Target: chloramphenicol phosphotransferase from Alphaproteobacteria.

Target sequence: MSVSWRPDVMALVVILNGTTSAGKTSLARAIQEAALRPFLHVQMDDFLNMQPGWLKDHADGFVFLPVEGLTPPEVSVETGPFGKRLMDGMRRSVAAMAEAGLDLIVDDVWMGDGEQQEYRRLLNNHQPVFVGVHSALEVAEAREVARGDRDIGQARWQFSRVHVGAEYDLEVDTSQESPDVLARSLLDRLGL

Starting minibinder: MSRGRRLTRRERRREKEKRLRELEAAIAETREDIARYEAKMAAARAAGGRLPGYNEEKAERVLADLREMLEMLLRRYREVLASD

Backbone model:
Amino acid sequence: MSVSWRPDVMALVVILNGTTSAGKTSLARAIQEAALRPFLHVQMDDFLNMQPGWLKDHADGFVFLPVEGLTPPEVSVETGPFGKRLMDGMRRSVAAMAEAGLDLIVDDVWMGDGEQQEYRRLLNNHQPVFVGVHSALEVAEAREVARGDRDIGQARWQFSRVHVGAEYDLEVDTSQESPDVLARSLLDRLGL
Amino acid sequence: MSRGRRLTRRERRREKEKRLRELEAAIAETREDIARYEAKMAAARAAGGRLPGYNEEKAERVLADLREMLEMLLRRYREVLASD
Repeated sequence: MSVSWRPDVMALVVILNGTTSAGKTSLARAIQEAALRPFLHVQMDDFLNMQPGWLKDHADGFVFLPVEGLTPPEVSVETGPFGKRLMDGMRRSVAAMAEAGLDLIVDDVWMGDGEQQEYRRLLNNHQPVFVGVHSALEVAEAREVARGDRDIGQARWQFSRVHVGAEYDLEVDTSQESPDVLARSLLDRLGL
Repeated sequence: MSRGRRLTRRERRREKEKRLRELEAAIAETREDIARYEAKMAAARAAGGRLPGYNEEKAERVLADLREMLEMLLRRYREVLASD
């Protein structure tokens, strides 16, 4: 598949995959600030926050479960039928915005449910760019603690899982370079 | 290097150096976050105990967790530094 971007007929959709707290949001914002054209930031968390309160941390949605007997702690996520439908809705929304001519940066966390293939199918008339966002485990864990809005252990559980089977166009490590440096490097590699 | 293959002496040295850099990055970020929380708490107390959107109990809990994280990271750093 050609990775050439054709600006007169295609939206550019930069899809960031990585663990919670890997630095995807900071990178996305740095890209928005550095780019000479507008990118809209689509965050998985915004879609999770659309749910009614009773569905948050619920078997039909998303359940965060401590993994027994592990030190340091790990917290798994289980996605129920509505949660899967919600994530499908997010990815379809991304496609709809791309069809409207909007360039996007998407924060996602892949759980091995064929998410990359879904993006390829939905964005077959556009240019998805798949970016693996990595960090040192301990950096992601420190960021998780500092946020204070996540169960401690989610990044650790996700660390060995979210990149399995992924085929990236680009990969970045947020633990060694600032978001600004990484954003400019990524834009340069995209010819922007 | 693949998982399951024994590392050479040179490969072990490079992996050790990589681990030290990773831990140094985590230590640096943790110290910065501790300083930010300490400054926020000091500012809140100077303002009579409250700032909009500030929750002291939550901030104290996060700060305690950050300090525990820092001590764990420093211990792991010393262990890696001493390893061969």

Every structure and binding outcome here is computed, and none is measured.

## Step 1: L73Y

Problem: How does the L73Y variant compare with the incumbent, here the starting design, in predicted affinity?

Solution: It falls far short, so the incumbent stays. Binder Leu73, in helix 2, rests against target Glu138, and with tyrosine there the binder cannot be placed reliably. The ring may be too bulky for this spot.

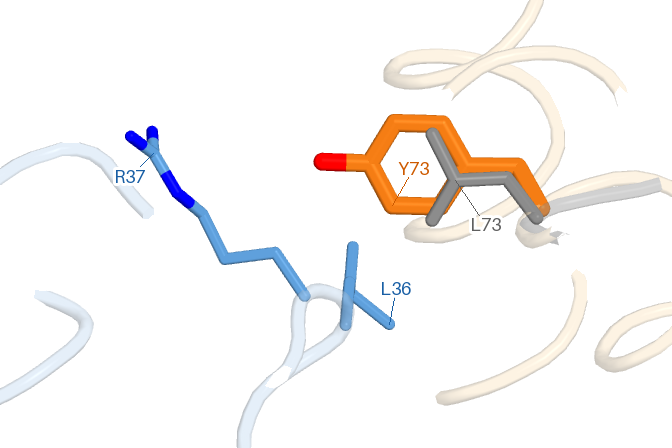
L73Y with the old binder laid onto the new pose, showing the old side chain in gray, the new in orange, and target Leu36 and Arg37 in blue. Here and below, any dashes link polar atoms that lie close in one sampled model; the text follows the consensus of the predictions, so the two can differ.

## Step 2: R19Y/Y37V/V62M

Problem: Is R19Y/Y37V/V62M predicted to strengthen binding?

Solution: No, predicted binding gets much weaker, and the set is dropped. In the incumbent, Arg19 forms a salt bridge with target Glu138, Tyr37 hydrogen-bonds to the backbone of target Ala146, and Val62 touches that same alanine. The variant has no dependable binding mode, and no single mutation can be blamed.

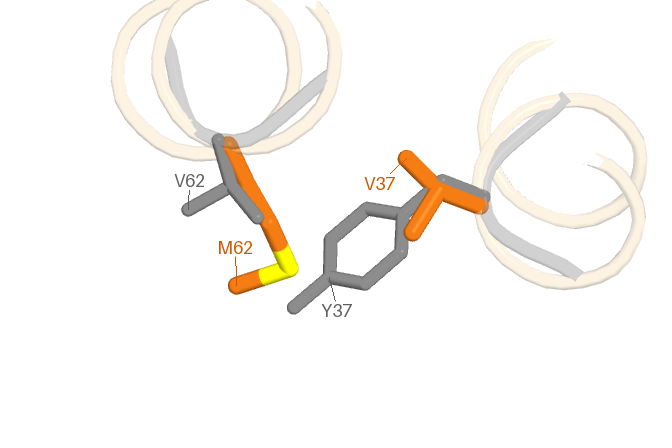
V62M and Y37V, with the old binder laid onto the new pose.

## Step 3: R5E

Problem: Tighter or looser predicted binding after R5E?

Solution: Tighter in the model, and the variant becomes the incumbent. Binder position 5 lies in a loop and makes no lasting target contact as arginine or glutamate. The contacts do not explain why this charge reversal helps.

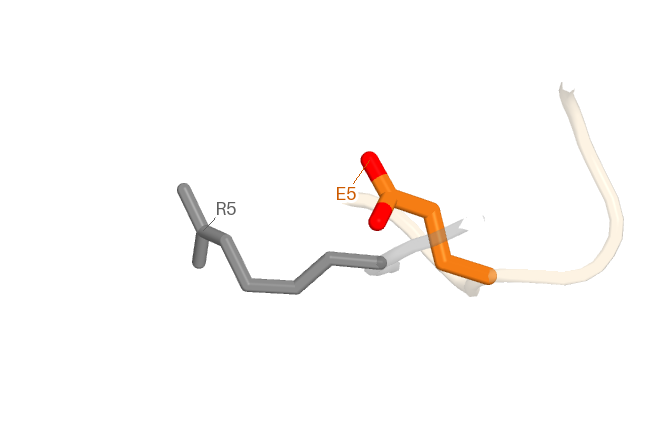
Close-up of R5E on the binder.

## Step 4: E22D/M72Y

Problem: What is the call on E22D/M72Y: keep, cut, or indifferent?

Solution: Keep; predicted binding improves greatly. In helix 1, binder Glu22 touches target Ala136 but sits near the like charge of target Glu138. The shorter Asp22 keeps that touch, hydrogen-bonds to target Gln176 and probably eases the repulsion. In helix 2, binder Tyr72 reaches target Pro72, whereas methionine has no stable partner.

The backbone of binder Arg21 also bonds to target Gln176, and binder Met69 meets target Ala142. The credit belongs to the pair of mutations together.

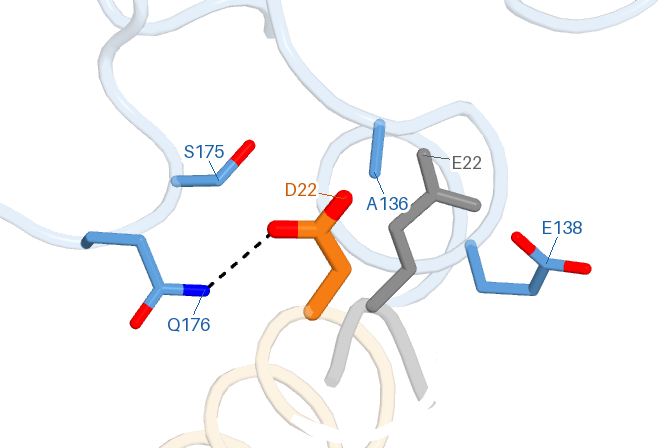
E22D with target Ala136, Glu138, Ser175 and Gln176.

## Step 5: Y37R

Problem: Is Y37R a help, a hindrance, or neither for predicted binding?

Solution: A large predicted hindrance, so tyrosine stays. Arginine at this helix 1 position preserves the hydrogen bond to the backbone of target Ala146. Yet binder Arg19 loses its salt bridge to target Glu138, and binder Arg21 and Asp22 lose their bonds to target Gln176. Trading a ring for a flexible, charged chain may unsettle the whole helix.

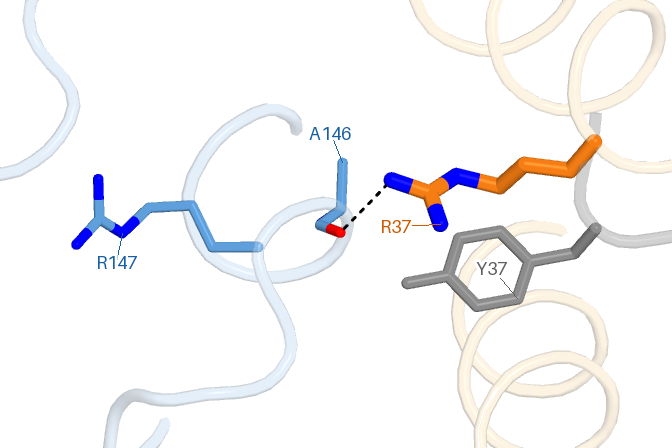
Y37R with target Ala146 and Arg147.

## Step 6: D33G/M69H/L73V

Problem: How does D33G/M69H/L73V compare with the incumbent in predicted affinity?

Solution: It is predicted to outperform the incumbent, and replaces it. Binder His69 keeps methionine's contacts with target Glu141 and Ala142, and its polar ring adds a hydrogen bond to the backbone of target Glu138. The smaller binder Val73 still reaches Glu138, while binder Gly33 gives up aspartate's contact with target Ala146.

Binder Glu29 settles against target Val139, Ala142 and Arg143, though binder Asp22 loses its bond to target Gln176. The new bond and closer fit may outweigh the losses, but no mutation is tested alone.

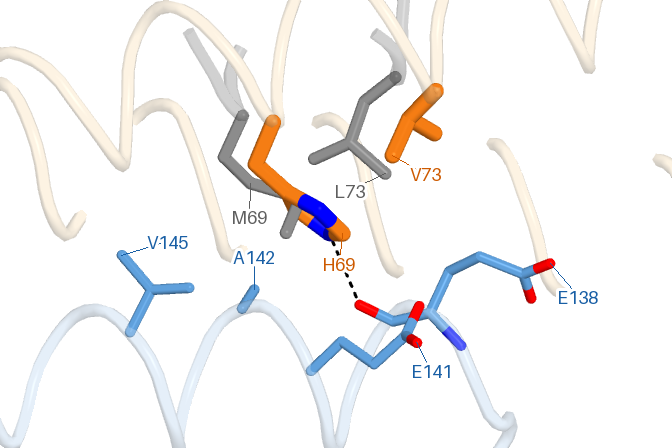
M69H and L73V with target Glu138, Glu141, Ala142 and Val145.

## Step 7: R19P/L66K

Problem: Does R19P/L66K strengthen modelled binding?

Solution: No, modelled binding weakens sharply, and both mutations are discarded. Binder Arg19 pairs with target Glu138, and binder Leu66, in helix 2, covers target Val145 and Ala146. The variant yields no trustworthy complex. Proline removes the charge and may distort helix 1, while lysine would put a charge on a nonpolar patch.

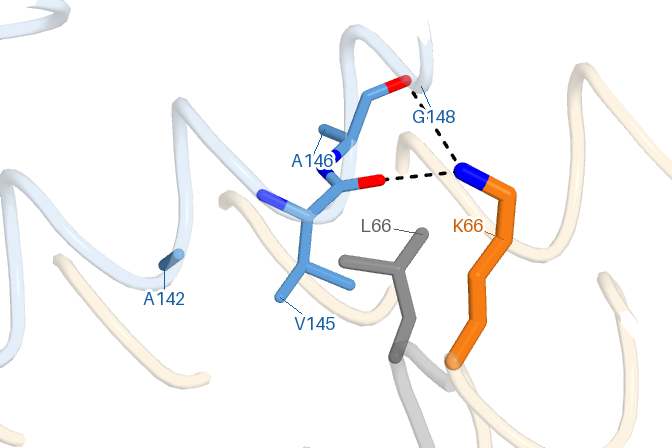
L66K with target Ala142, Val145, Ala146 and Gly148.

## Step 8: R21S

Problem: Is binding expected to be tighter or looser after R21S?

Solution: Neither, really; predicted binding is about the same, and the incumbent stays. Binder Arg21, in helix 1, only grazes target Gln176, whereas serine hydrogen-bonds to it. A bond at the rim may gain little because water can satisfy the same groups.

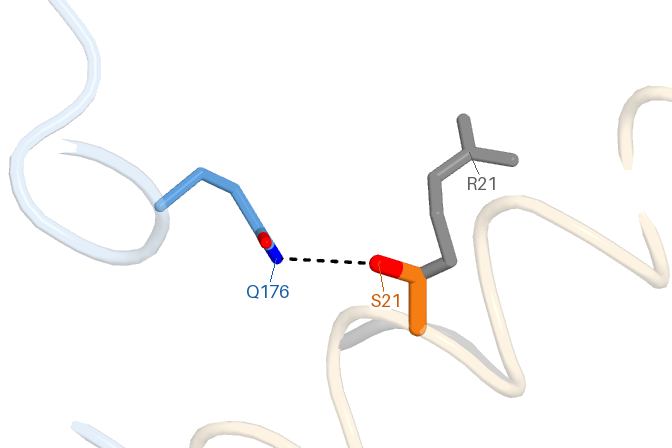
R21S with target Gln176.

## Step 9: L23N/E29Y

Problem: Keep, cut, or indifferent on L23N/E29Y?

Solution: Cut; predicted binding worsens. In helix 1, binder Leu23 leans on target Glu138, which asparagine hardly reaches. Binder Tyr29 still meets target Ala142 and Arg143 but lacks glutamate's salt bridge to Arg143 and its contact with target Val139. Binder Tyr37 also loses its packing against target Ala146.

New links join binder Lys18, Asp22 and Arg76 to target Asp173, Gln176 and Glu138, respectively, but apparently do not compensate.

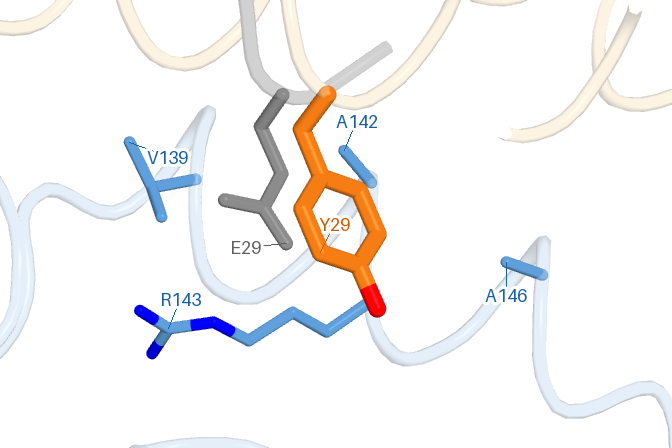
E29Y with target Val139, Ala142, Arg143 and Ala146.

## Step 10: A25L/L66Y/Y72T

Problem: What is the verdict on A25L/L66Y/Y72T: help, hindrance, or neither?

Solution: A major hindrance to predicted binding, so it is set aside. The incumbent's Ala25 touches target Ser175, its Leu66 covers target Val145 and Ala146, and its Tyr72 lies against target Pro72 while hydrogen-bonding to target Arg156. The variant's placement is uncertain. Two larger side chains may crowd the interface, and threonine probably lacks tyrosine's reach.

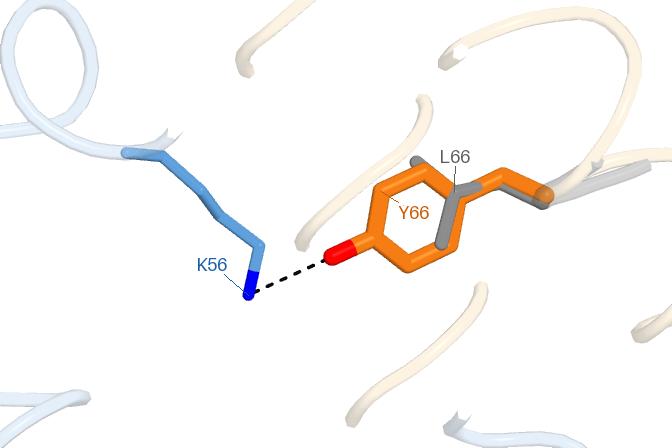
L66Y with target Lys56, the old binder overlaid on the new pose.

## Step 11: D22K/L66Y/V73A

Problem: Where does D22K/L66Y/V73A stand against the incumbent in computed affinity?

Solution: It is computed to fall far short and is not kept. Binder Asp22 contacts target Ala136, binder Leu66 target Val145 and Ala146, and binder Val73 target Glu138. No convincing arrangement emerges after the change. L66Y is a suspect shared with step 10, but the charge reversal or the trimmed valine could also matter.

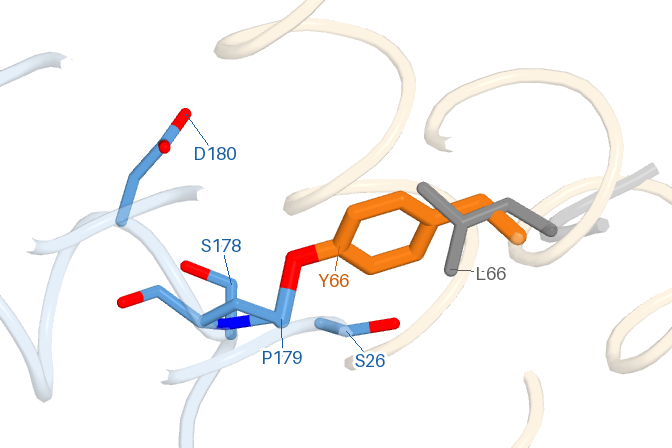
L66Y with target Ser26, Ser178, Pro179 and Asp180, the old binder overlaid on the new pose.

## Step 12: A26G/V62S

Problem: Is A26G/V62S expected to strengthen binding?

Solution: No, predicted binding gets weaker, and the incumbent holds. Binder Ala26, in helix 1, fits against target Glu138 and Val139, which glycine merely brushes. In helix 2, binder Val62 rests on target Ala146, whereas serine only skims target Val145 and Gly148. Binder Lys58 also leaves target Gly148. These small nonpolar side chains seem to fill useful space, and glycine may also loosen its helix.

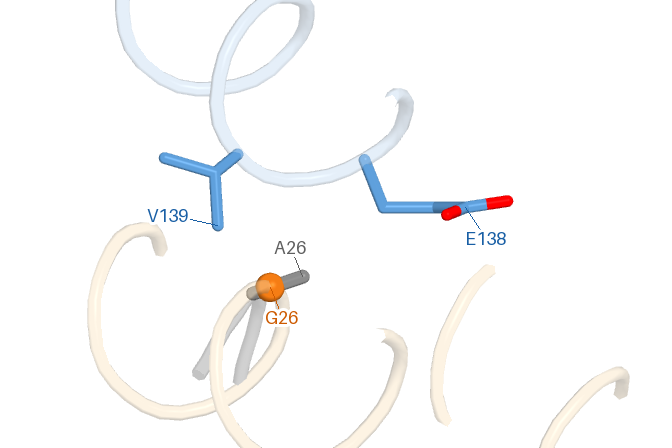
A26G with target Glu138 and Val139.

## Step 13: Y37F/H69I

Problem: Tighter or looser modelled binding after Y37F/H69I?

Solution: Much looser in the model, so neither mutation carries forward. Binder Tyr37 and His69 hydrogen-bond to the target backbone at Ala146 and Glu138, which neither new side chain can do. The binder sits differently, with its Phe37 against target Glu138 and its Ile69 against target Ala142. The two bonds plausibly help set its orientation.

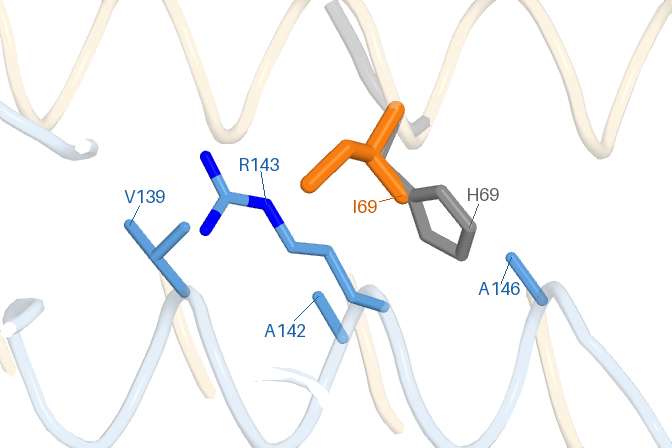
H69I with target Val139, Ala142, Arg143 and Ala146, the old binder overlaid on the new pose.

## Step 14: L23I/L66R

Problem: What is the call on L23I/L66R: keep, cut, or indifferent?

Solution: Cut; predicted binding worsens greatly. Binder Leu23 contacts target Glu138 and binder Leu66 covers target Val145 and Ala146, but the variant cannot be positioned with confidence. As in step 7, a charge on that nonpolar patch is a likely cause, though isoleucine's branching may also suit helix 1 poorly.

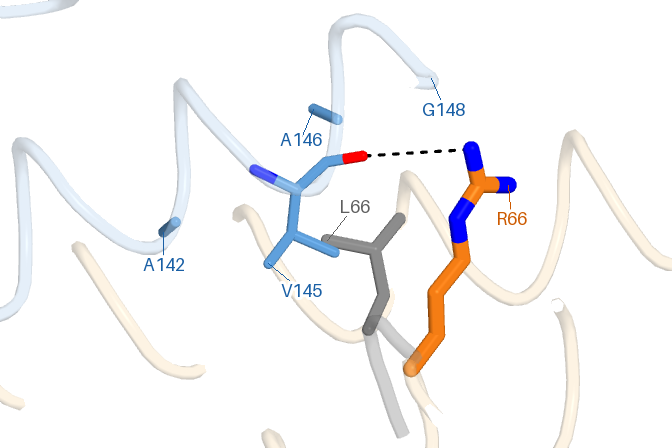
L66R with target Ala142, Val145, Ala146 and Gly148.

## Step 15: R19K/D22L/T30S

Problem: Does R19K/D22L/T30S help predicted binding, hinder it, or neither?

Solution: It is a severe predicted hindrance and is dropped. Along the incumbent's helix 1, Arg19 pairs with target Glu138, Asp22 touches target Ala136, and Thr30 grazes target Ala142. The variant gives no reliable contacts to compare. Lysine keeps the charge but lacks arginine's forked tip, and leucine may be ill suited to the polar surroundings of position 22.

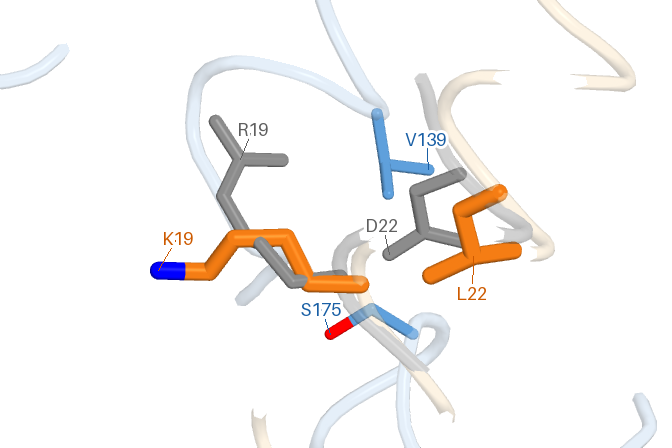
D22L and R19K with target Val139 and Ser175, the old binder overlaid on the new pose.

## Step 16: D22A/A26L

Problem: How does the expected affinity of D22A/A26L compare with the incumbent's?

Solution: It is expected to fall far short, so the incumbent remains. Binder Asp22 meets target Ala136, and binder Ala26 tucks against target Glu138 and Val139. The variant finds no clear seat. Leucine may overfill a space suited to a methyl group, although losing the aspartate could contribute.

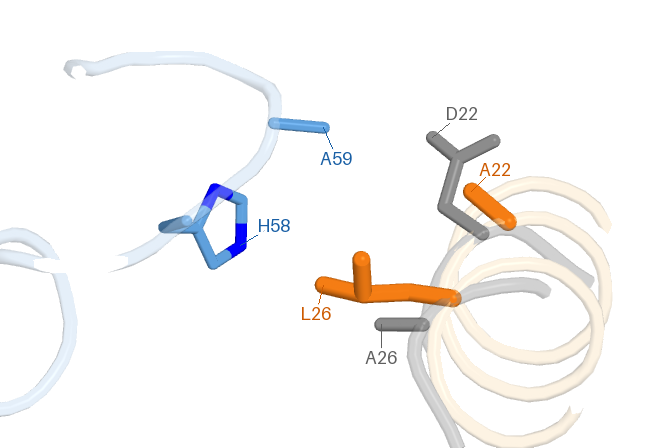
A26L and D22A with target His58 and Ala59, the old binder overlaid on the new pose.

## Step 17: H69M/Y72M

Problem: Does H69M/Y72M strengthen computed binding?

Solution: No, restoring both starting methionines makes computed binding far weaker, and they are rejected. Binder Met69 touches target Glu138, Glu141 and Ala142 but lacks histidine's backbone bond. Binder Met72 loses tyrosine's hold on target Pro72 and Arg156. Binder Glu29, Tyr37 and Val73 also lose packing, suggesting that the two polar rings together steady the wider interface.

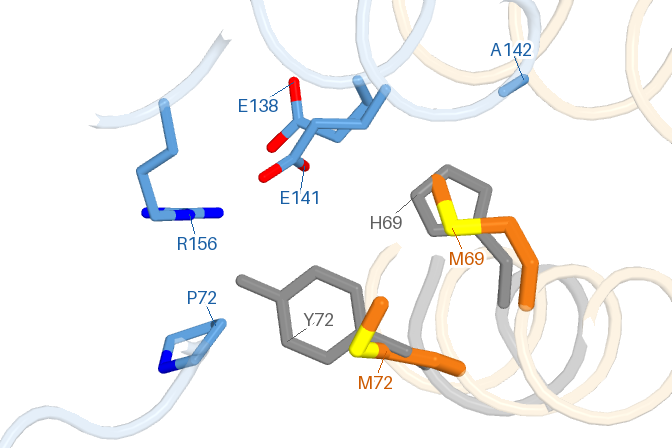
H69M and Y72M with target Pro72, Glu138, Glu141, Ala142 and Arg156.

## Step 18: E29L/R36K/L66Y

Problem: Tighter or looser predicted binding after E29L/R36K/L66Y?

Solution: Looser, by prediction, and the incumbent stays. Binder Leu29 retains target Ala142 but loses target Val139 and the salt bridge to target Arg143. Binder Lys36, in helix 1, loses arginine's faint touch on target Ala146. Binder Tyr66 meets target Val145 and Gly148 instead of Val145 and Ala146.

The binder shifts, taking its Tyr37 off target Ala146 and its Lys58 off target Gly148. New contacts from binder Lys18, Asp22 and His69 to target Asp173, Gln176 and Ile152, respectively, seem not to repay those losses.

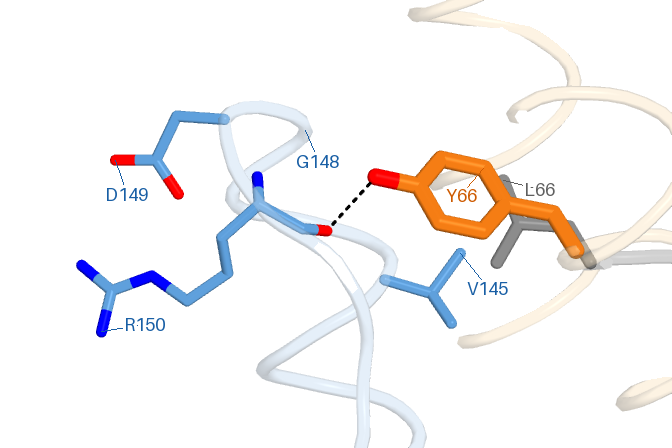
L66Y with target Val145, Gly148, Asp149 and Arg150, the old binder overlaid on the new pose.

## What the predictions favor

The best design comes from step 6. It carries R5E/E22D/D33G/M69H/M72Y/L73V, has a confidently modelled interface, and is predicted to bind far better than the start.

Final sequence: MSRGERLTRRERRREKEKRLRDLEAAIAETREGIARYEAKMAAARAAGGRLPGYNEEKAERVLADLREHLEYVLRRYREVLASD

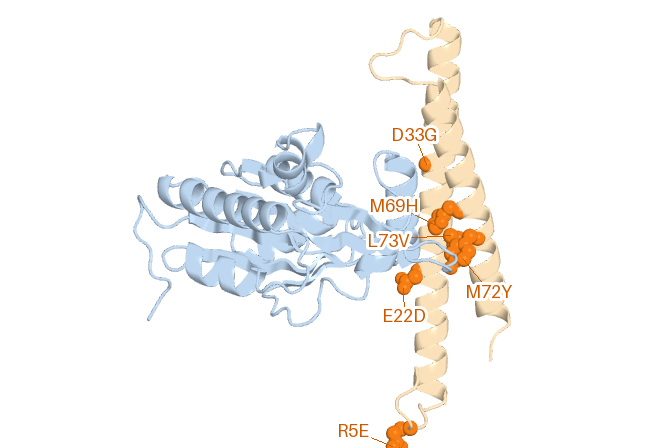
The final complex, with the target pale blue, the binder pale orange, and side chains that differ from the start as orange spheres.

The predictions favor two binder helices laid against the target helix running through Glu138 to Ala146. Binder Arg19 and Glu29 supply opposite charges for target Glu138 and Arg143. Binder positions 37, 69 and 72 favor rings that can hydrogen-bond: tyrosine and histidine for the target backbone, and tyrosine for target Pro72 and Arg156.

Around these, the favored binder residues are modest and nonpolar: Leu23, Ala26 and Val73 against target Glu138, and Val62 and Leu66 over the target's Val145 and Ala146 patch. A short aspartate suits binder position 22, and binder Glu5 helps without an evident contact.

The predictions disfavor tyrosine at binder position 73 and arginine at 37. Less certainly, because the mutations come in groups, they disfavor charge or a bulky ring at 66, shrinking or enlarging Ala26, and giving up the salt bridges or backbone hydrogen bonds, even in exchange for new contacts at the rim.